An arginine on one helix of the target, a protein kinase domain-containing protein from flowering plants (Mesangiospermae), meets the starting nanobody in three ways: hydrogen bonds, side-chain packing and a salt bridge.

Target sequence: MQSGRATAKTDVYSFGVLILEIVSGKRPTDSSFIEKGLNIVGWLNLLVAENRRREIVDPHCEGVQPSSLDSLLLLAIQCVSSIPEDRPTMHRVVQIMESEVTTPCPIDFYDSN

Starting nanobody: EVQLVESGGGVVQPGGSLRLSCAASGFSLDIYGTSWVRQAPGKGPEWVSSISGILDTILYADSVKGRFTISRDNSKNTLYLQMNSLRPEDTALYYCARDYVGPEEARLGEGFDHSSQGTLVTVSS

Predicted structure:
Amino acid sequence: MQSGRATAKTDVYSFGVLILEIVSGKRPTDSSFIEKGLNIVGWLNLLVAENRRREIVDPHCEGVQPSSLDSLLLLAIQCVSSIPEDRPTMHRVVQIMESEVTTPCPIDFYDSN
Amino acid sequence: EVQLVESGGGVVQPGGSLRLSCAASGFSLDIYGTSWVRQAPGKGPEWVSSISGILDTILYADSVKGRFTISRDNSKNTLYLQMNSLRPEDTALYYCARDYVGPEEARLGEGFDHSSQGTLVTVSS
């Protein structure tokens, strides 16, 4: 389990983006933010700024406990921080994922376009 | 820098009410979860209540359900704890803390990276 300590901060950022895609059910090409010239992190920032942050969660995640979604979202936001030093280590990311990922949105959300 | 500054403690008779405030700076309550924790004299810390940042998930310890209400005002970046029907066993130092993992770890008293110094609440007749 020590391989995560050697992971660069850019790998952590990419993992944060992946978490956001899973929780939101959105692909990088999703029209919800591509038409506005945003990536998913920019879209998150827009939703927070407009007090619409709850819209980031895919409605099809209804079977997931809210506390697990809160933990995943908090982790993702830390991972995509614009300040690399504020990002967690990959080791911590793995620890949180192992403890919180019991029934995430199904992996087939990537394919449910 | 992350700071949490609480206020509102004092002496109150049983059955009374108090409202605690915790002003946060250096981070957004819209993003990070925050909790109220108390420590009675001679005892370890006891988690009281949490509210998560993004989804507003609210949890209470069984000992305070129905009597305490956690809330926040995001425009002031301030967390509140309304304490009603206070009992002598509620006497403690109350502080607020930011969690960096999530509400389930917070409920277990874990995953806090910053906390306030605390405000004393004394419930006595």

Numbering is sequential along each chain, not by an antibody scheme. The arginine is target R53, contacted by binder D30, G53, I54 and D56. Binder I31, Y32, I54 and L55 cover hydrophobic parts of this mostly helical site, while binder S52 and T57 hydrogen-bond to target D70. All structures and outcomes here are computed, not measured.

## Round 1: I31F/E104N/E105R

I31F/E104N/E105R vs. the starting design: much stronger predicted binding. Binder F31 keeps target V48 and I77 and also reaches L44. N104 retains the hydrogen bond to target S67, and R105 removes a negative charge beside target E100. Fuller packing and less repulsion may both contribute. All three mutations carry forward in the incumbent, the best design so far.

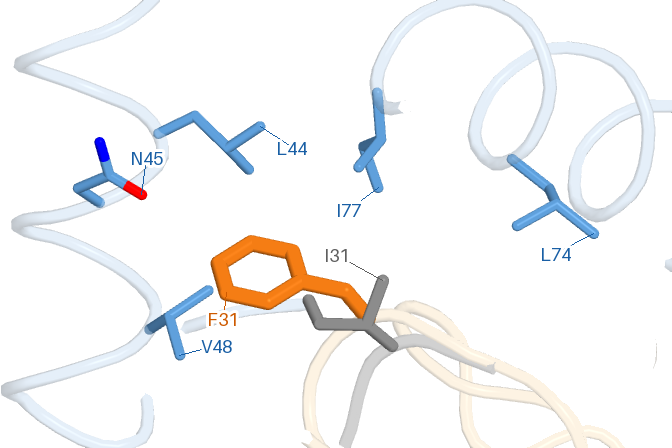
I31F near target L44, V48 and I77, with the old side chain gray, the new one orange and target residues blue. Each close-up shows one of several predicted models, with close polar atoms joined by dashes; the text follows the consensus of the predictions, so the two can differ.

## Round 2: L55V/V101L

Here L55V/V101L keeps predicted binding about steady. The nanobody, however, docks differently: binder residue 55 leaves target V57, L69, D70 and L73 for D86 and P88, and binder L101 lands on target V48. This says little about how valine fits the original pocket. The incumbent stays.

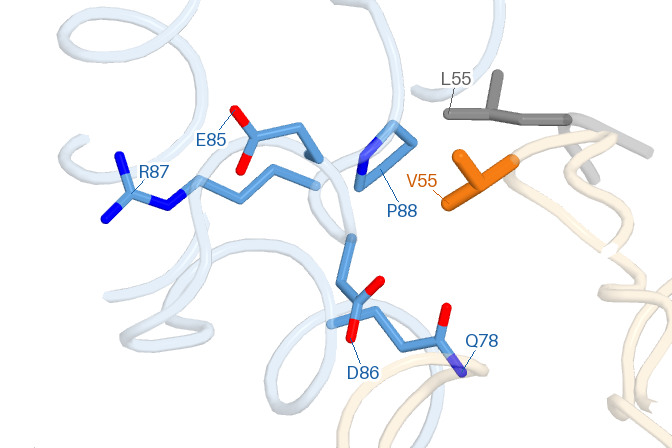
L55V near target D86 and P88, with the old binder laid onto the new pose.

## Round 3: L55K

Change: L55K. Effect on the binder's modelled hold on the target: far looser. Binder L55 sits among target V57, L69, D70 and L73, whereas the lysine variant has no reliable placement. Burying a charge in this largely hydrophobic pocket probably costs more than nearby D70 can repay.

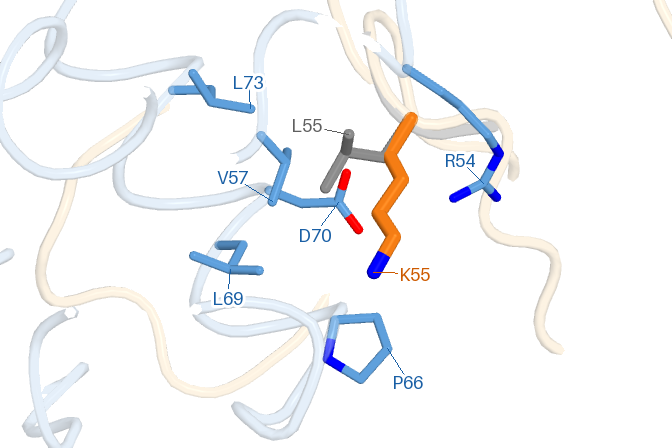
L55K near target V57, L69, D70 and L73, with the variant laid onto the incumbent's pose.

## Round 4: G102H

Upon G102H, the complex is predicted to form much less readily. Binder G102 only grazes target S71 and L74. Histidine presses against target D70, and neighbouring binder P103 loses its own contact there. The loop may need glycine's small size or backbone freedom.

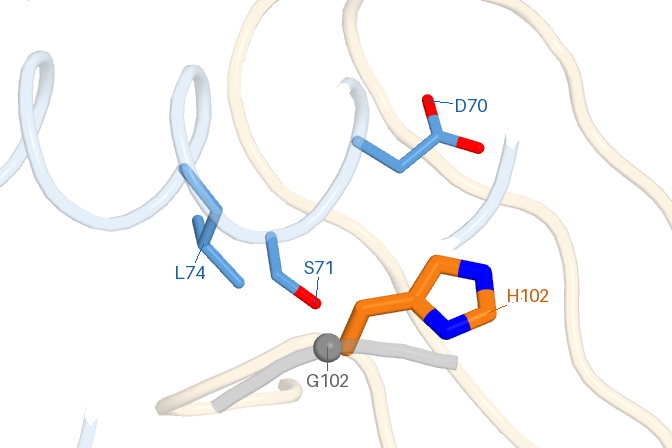
G102H beside target D70, S71 and L74.

## Round 5: Y100T/N104E

Y100T/N104E vs. the incumbent: stronger in the prediction. Binder T100 keeps the backbone hydrogen bond to target Q78 but gives up the tyrosine's packing against R92. Binder E104 adds packing against target S67 and E100 and a backbone hydrogen bond to the latter, while binder V101 settles onto target I96. Neither mutation is tested alone, and both carry forward.

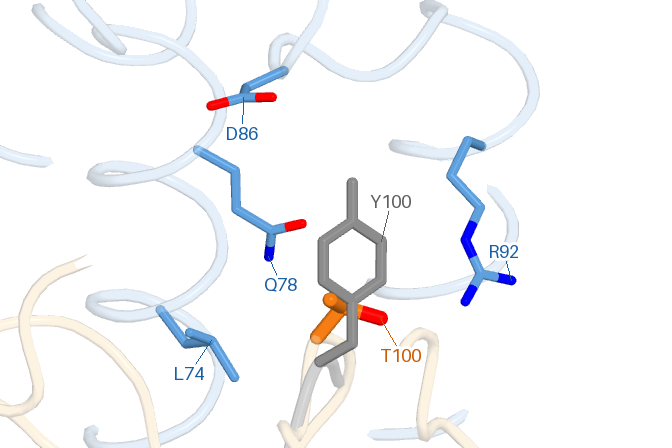
Y100T among target L74, Q78, D86 and R92.

## Round 6: S52N/D56S/R105Q

Here S52N/D56S/R105Q sharply lowers predicted binding. In the incumbent, S52 hydrogen-bonds to target D70, D56 forms a salt bridge with target R53, and R105 lies against target E100. The variant yields no dependable complex. Removing two complementary charges while enlarging the serine could explain this, though the individual costs are unknown.

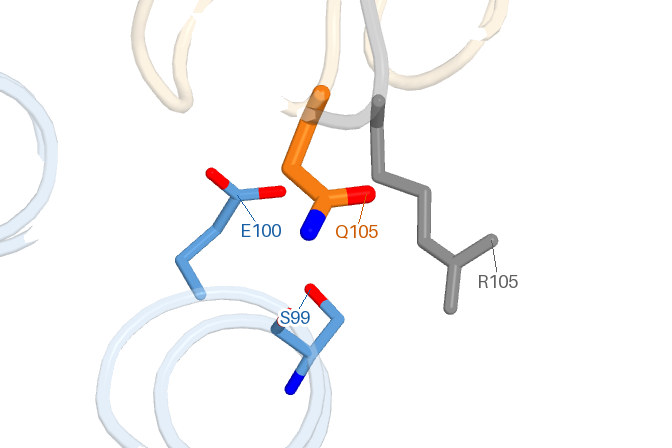
R105Q near target S99 and E100, with the variant laid onto the incumbent's pose.

## Round 7: F31I/T100Y/V101L

Change: F31I/T100Y/V101L. Expected hold on the target: much looser. Binder I31 keeps target I77 but loses L44 and V48. Y100 contacts target R92, and L101 gains a backbone hydrogen bond to target S71. The reduced packing at position 31 is a plausible cause, but the other two mutations confound it.

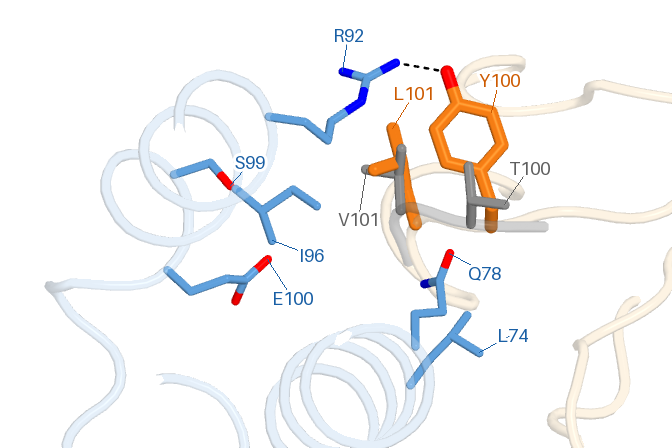
V101L and T100Y near target Q78, R92, I96 and E100.

## Round 8: I54L/V101G

Upon I54L/V101G, the modelled complex forms less readily. Binder L54 picks up target L44 and I77 but loses both the packing and the backbone hydrogen bond with R53. G101 trades packing against target I96 and E100 for a backbone hydrogen bond to S71. Either exchange could be unfavorable.

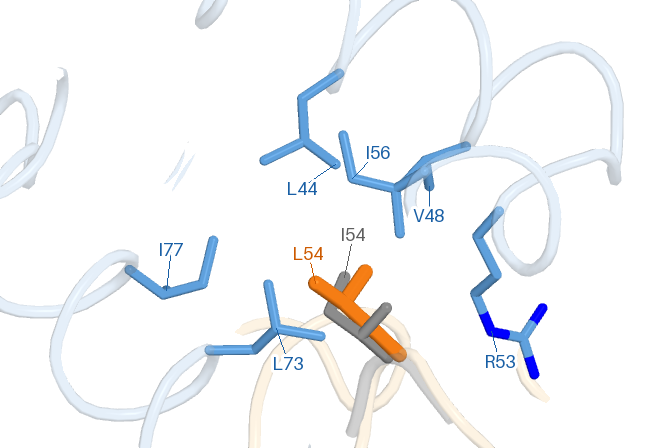
I54L among target L44, R53, L73 and I77.

## Round 9: F31H/R105S

F31H/R105S vs. the incumbent: far weaker computed binding. No trustworthy arrangement emerges, so only the old contacts offer clues. Histidine is probably too polar for target L44, V48 and I77, and serine lacks arginine's reach and charge beside target E100.

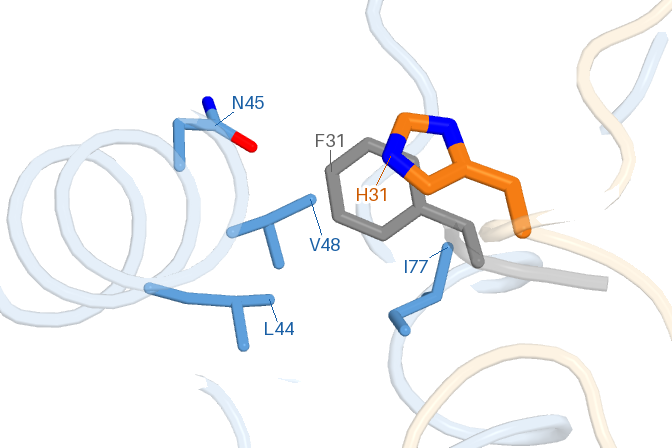
F31H beside target L44, N45, V48 and I77.

## Round 10: G53H/P103N

Here G53H/P103N greatly lowers expected binding. In the incumbent, G53 makes a backbone hydrogen bond to target R53, and P103 rests on target S67 and D70. The variant's placement is uncertain. Glycine and proline both have unusual backbone preferences, so replacing them may distort two contact loops.

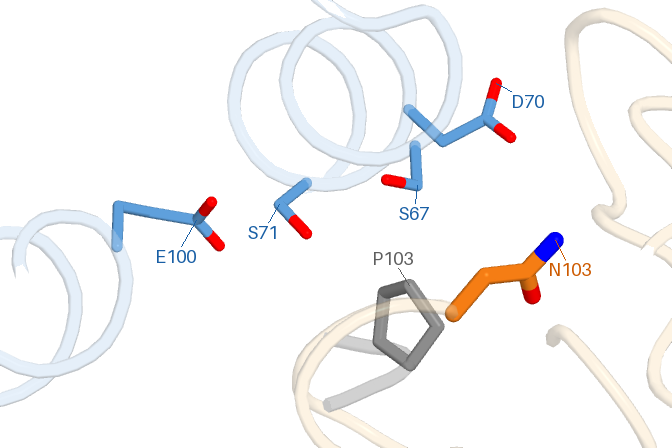
P103N near target S67, D70, S71 and E100.

## Round 11: F31V

Change: F31V. Predicted hold on the target: far looser. Valine reaches target I77 but not L44 or V48, and adjacent binder D30 loses its contact with target V48 and its salt bridge with R53. This single mutation isolates position 31, suggesting that the large ring both spans the hydrophobic patch and helps position its neighbour.

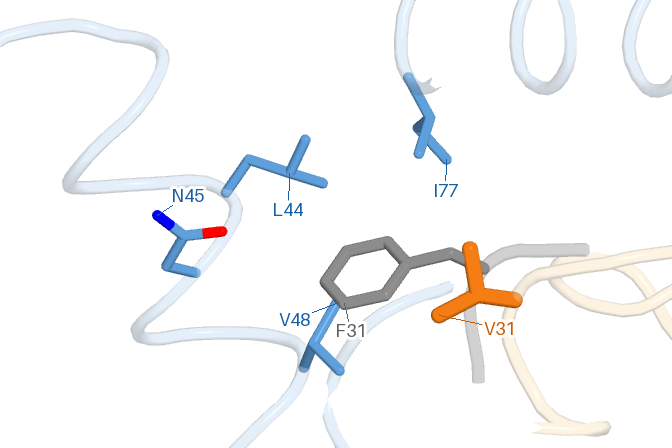
F31V beside target L44, N45, V48 and I77.

## Round 12: Y32V/G102M

Upon Y32V/G102M, the complex is expected to form far less readily. Binder Y32 normally covers target L74 and Q78, with G102 skimming the surface nearby. The variant has no convincing docked structure. Valine may leave a gap, and methionine may crowd the loop, as histidine seems to in round 4.

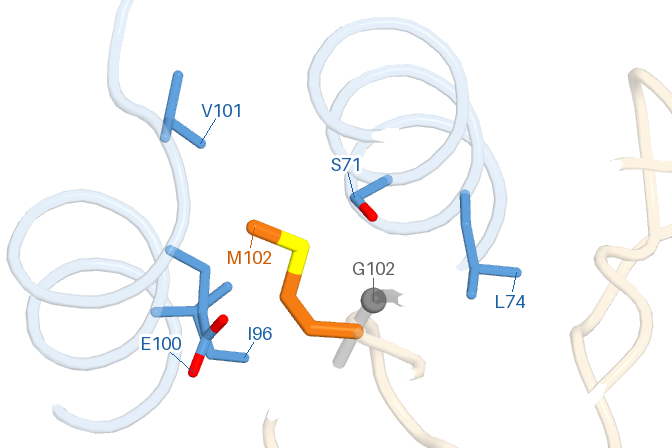
G102M near target S71, L74, I96 and E100.

## Round 13: L55F/P103E/E104R

L55F/P103E/E104R vs. the incumbent: much weaker as modelled. Binder F55 stays in the pocket but loses target L73. E103 hydrogen-bonds to target S67 in place of proline's packing against S67 and D70, and R104 makes only glancing contacts. Fit appears to suffer at all three positions, so none can be singled out.

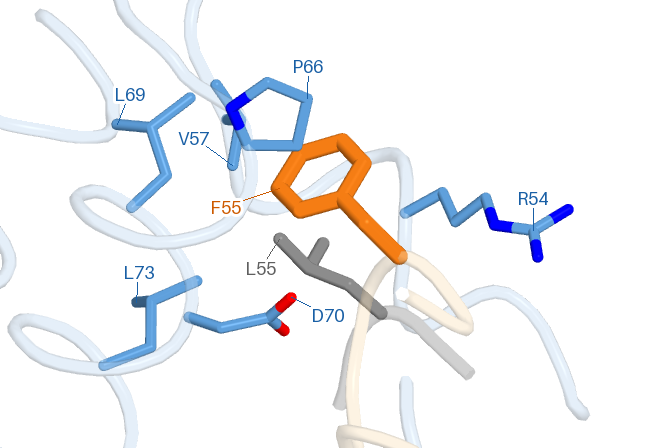
L55F among target V57, L69, D70 and L73.

## Round 14: E104A

Here E104A keeps computed binding roughly steady. Binder E104 hydrogen-bonds and packs with target S67 and E100, while alanine merely brushes S67. Those contacts apparently add little net benefit, perhaps because exposed polar groups do equally well with water. The incumbent keeps E104.

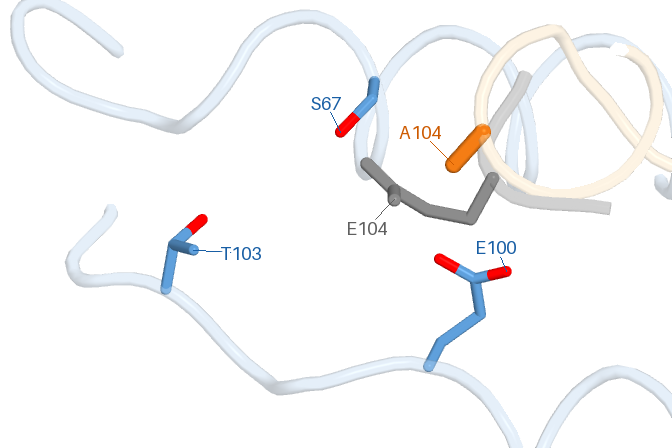
E104A near target S67, E100 and T103.

## Round 15: V101L

Change: V101L. Modelled hold on the target: neither tighter nor looser. Leucine keeps target I96 and gains a backbone hydrogen bond to S71, but no longer packs against E100, and binder P103 loses target S67. These shifts may cancel, which points to the other mutations as the problem in round 7. The incumbent is unchanged.

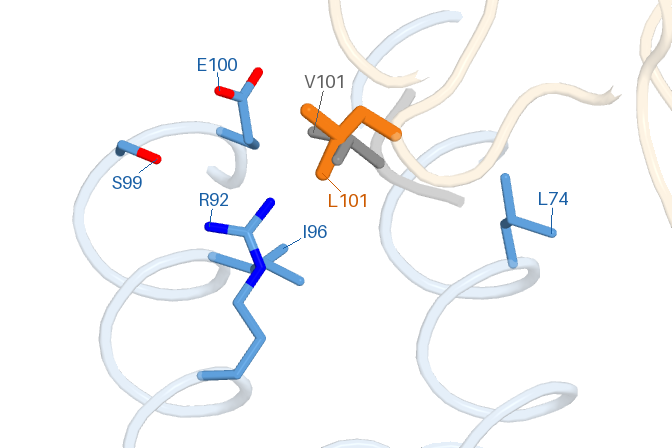
V101L near target L74, R92, I96 and E100.

## Round 16: V101I

Upon V101I, the complex is predicted to form more readily. Isoleucine keeps target E100, exchanges I96 for R92 and gains the backbone hydrogen bond to S71, while binder D99 now meets target L74. Leucine makes that hydrogen bond too, so the advantage more likely comes from shape: valine's branching with one extra carbon. I101 carries forward.

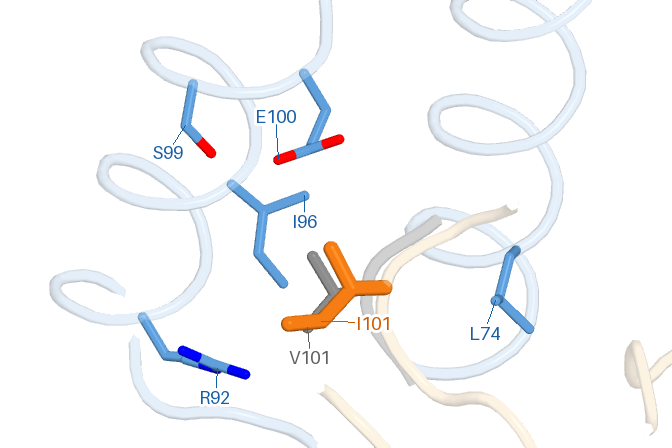
V101I near target L74, R92, I96 and E100.

## What the target wants

The best design is I31F/Y100T/V101I/E105R relative to the start, with far stronger predicted binding and a confidently modelled interface.

Final nanobody: EVQLVESGGGVVQPGGSLRLSCAASGFSLDFYGTSWVRQAPGKGPEWVSSISGILDTILYADSVKGRFTISRDNSKNTLYLQMNSLRPEDTALYYCARDTIGPERARLGEGFDHSSQGTLVTVSS

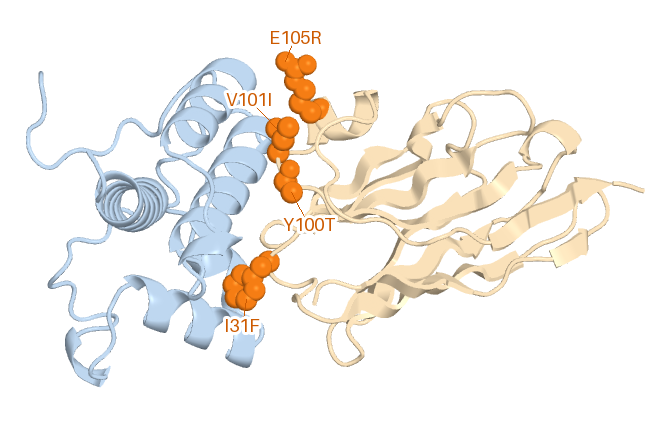
The final complex, with the target pale blue, the binder pale orange and side chains that differ from the start as orange spheres.

The predictions favor well-fitted hydrophobic side chains: phenylalanine at binder position 31 across target L44, V48 and I77, leucine at 55 against target L69 and L73, and isoleucine at 101 against target R92 and E100. They also favor glycine at binder position 102, whereas 104 tolerates alanine.

Evidence from combined mutations is less direct. It supports keeping binder Y32, G53, I54, T100 and P103, along with a polar rim: small S52 at target D70, acidic D56 facing target R53, and basic R105, which ends in a salt bridge with target E100. The predictions argue most clearly against a smaller side chain at binder position 31, lysine at 55 and bulk at 102.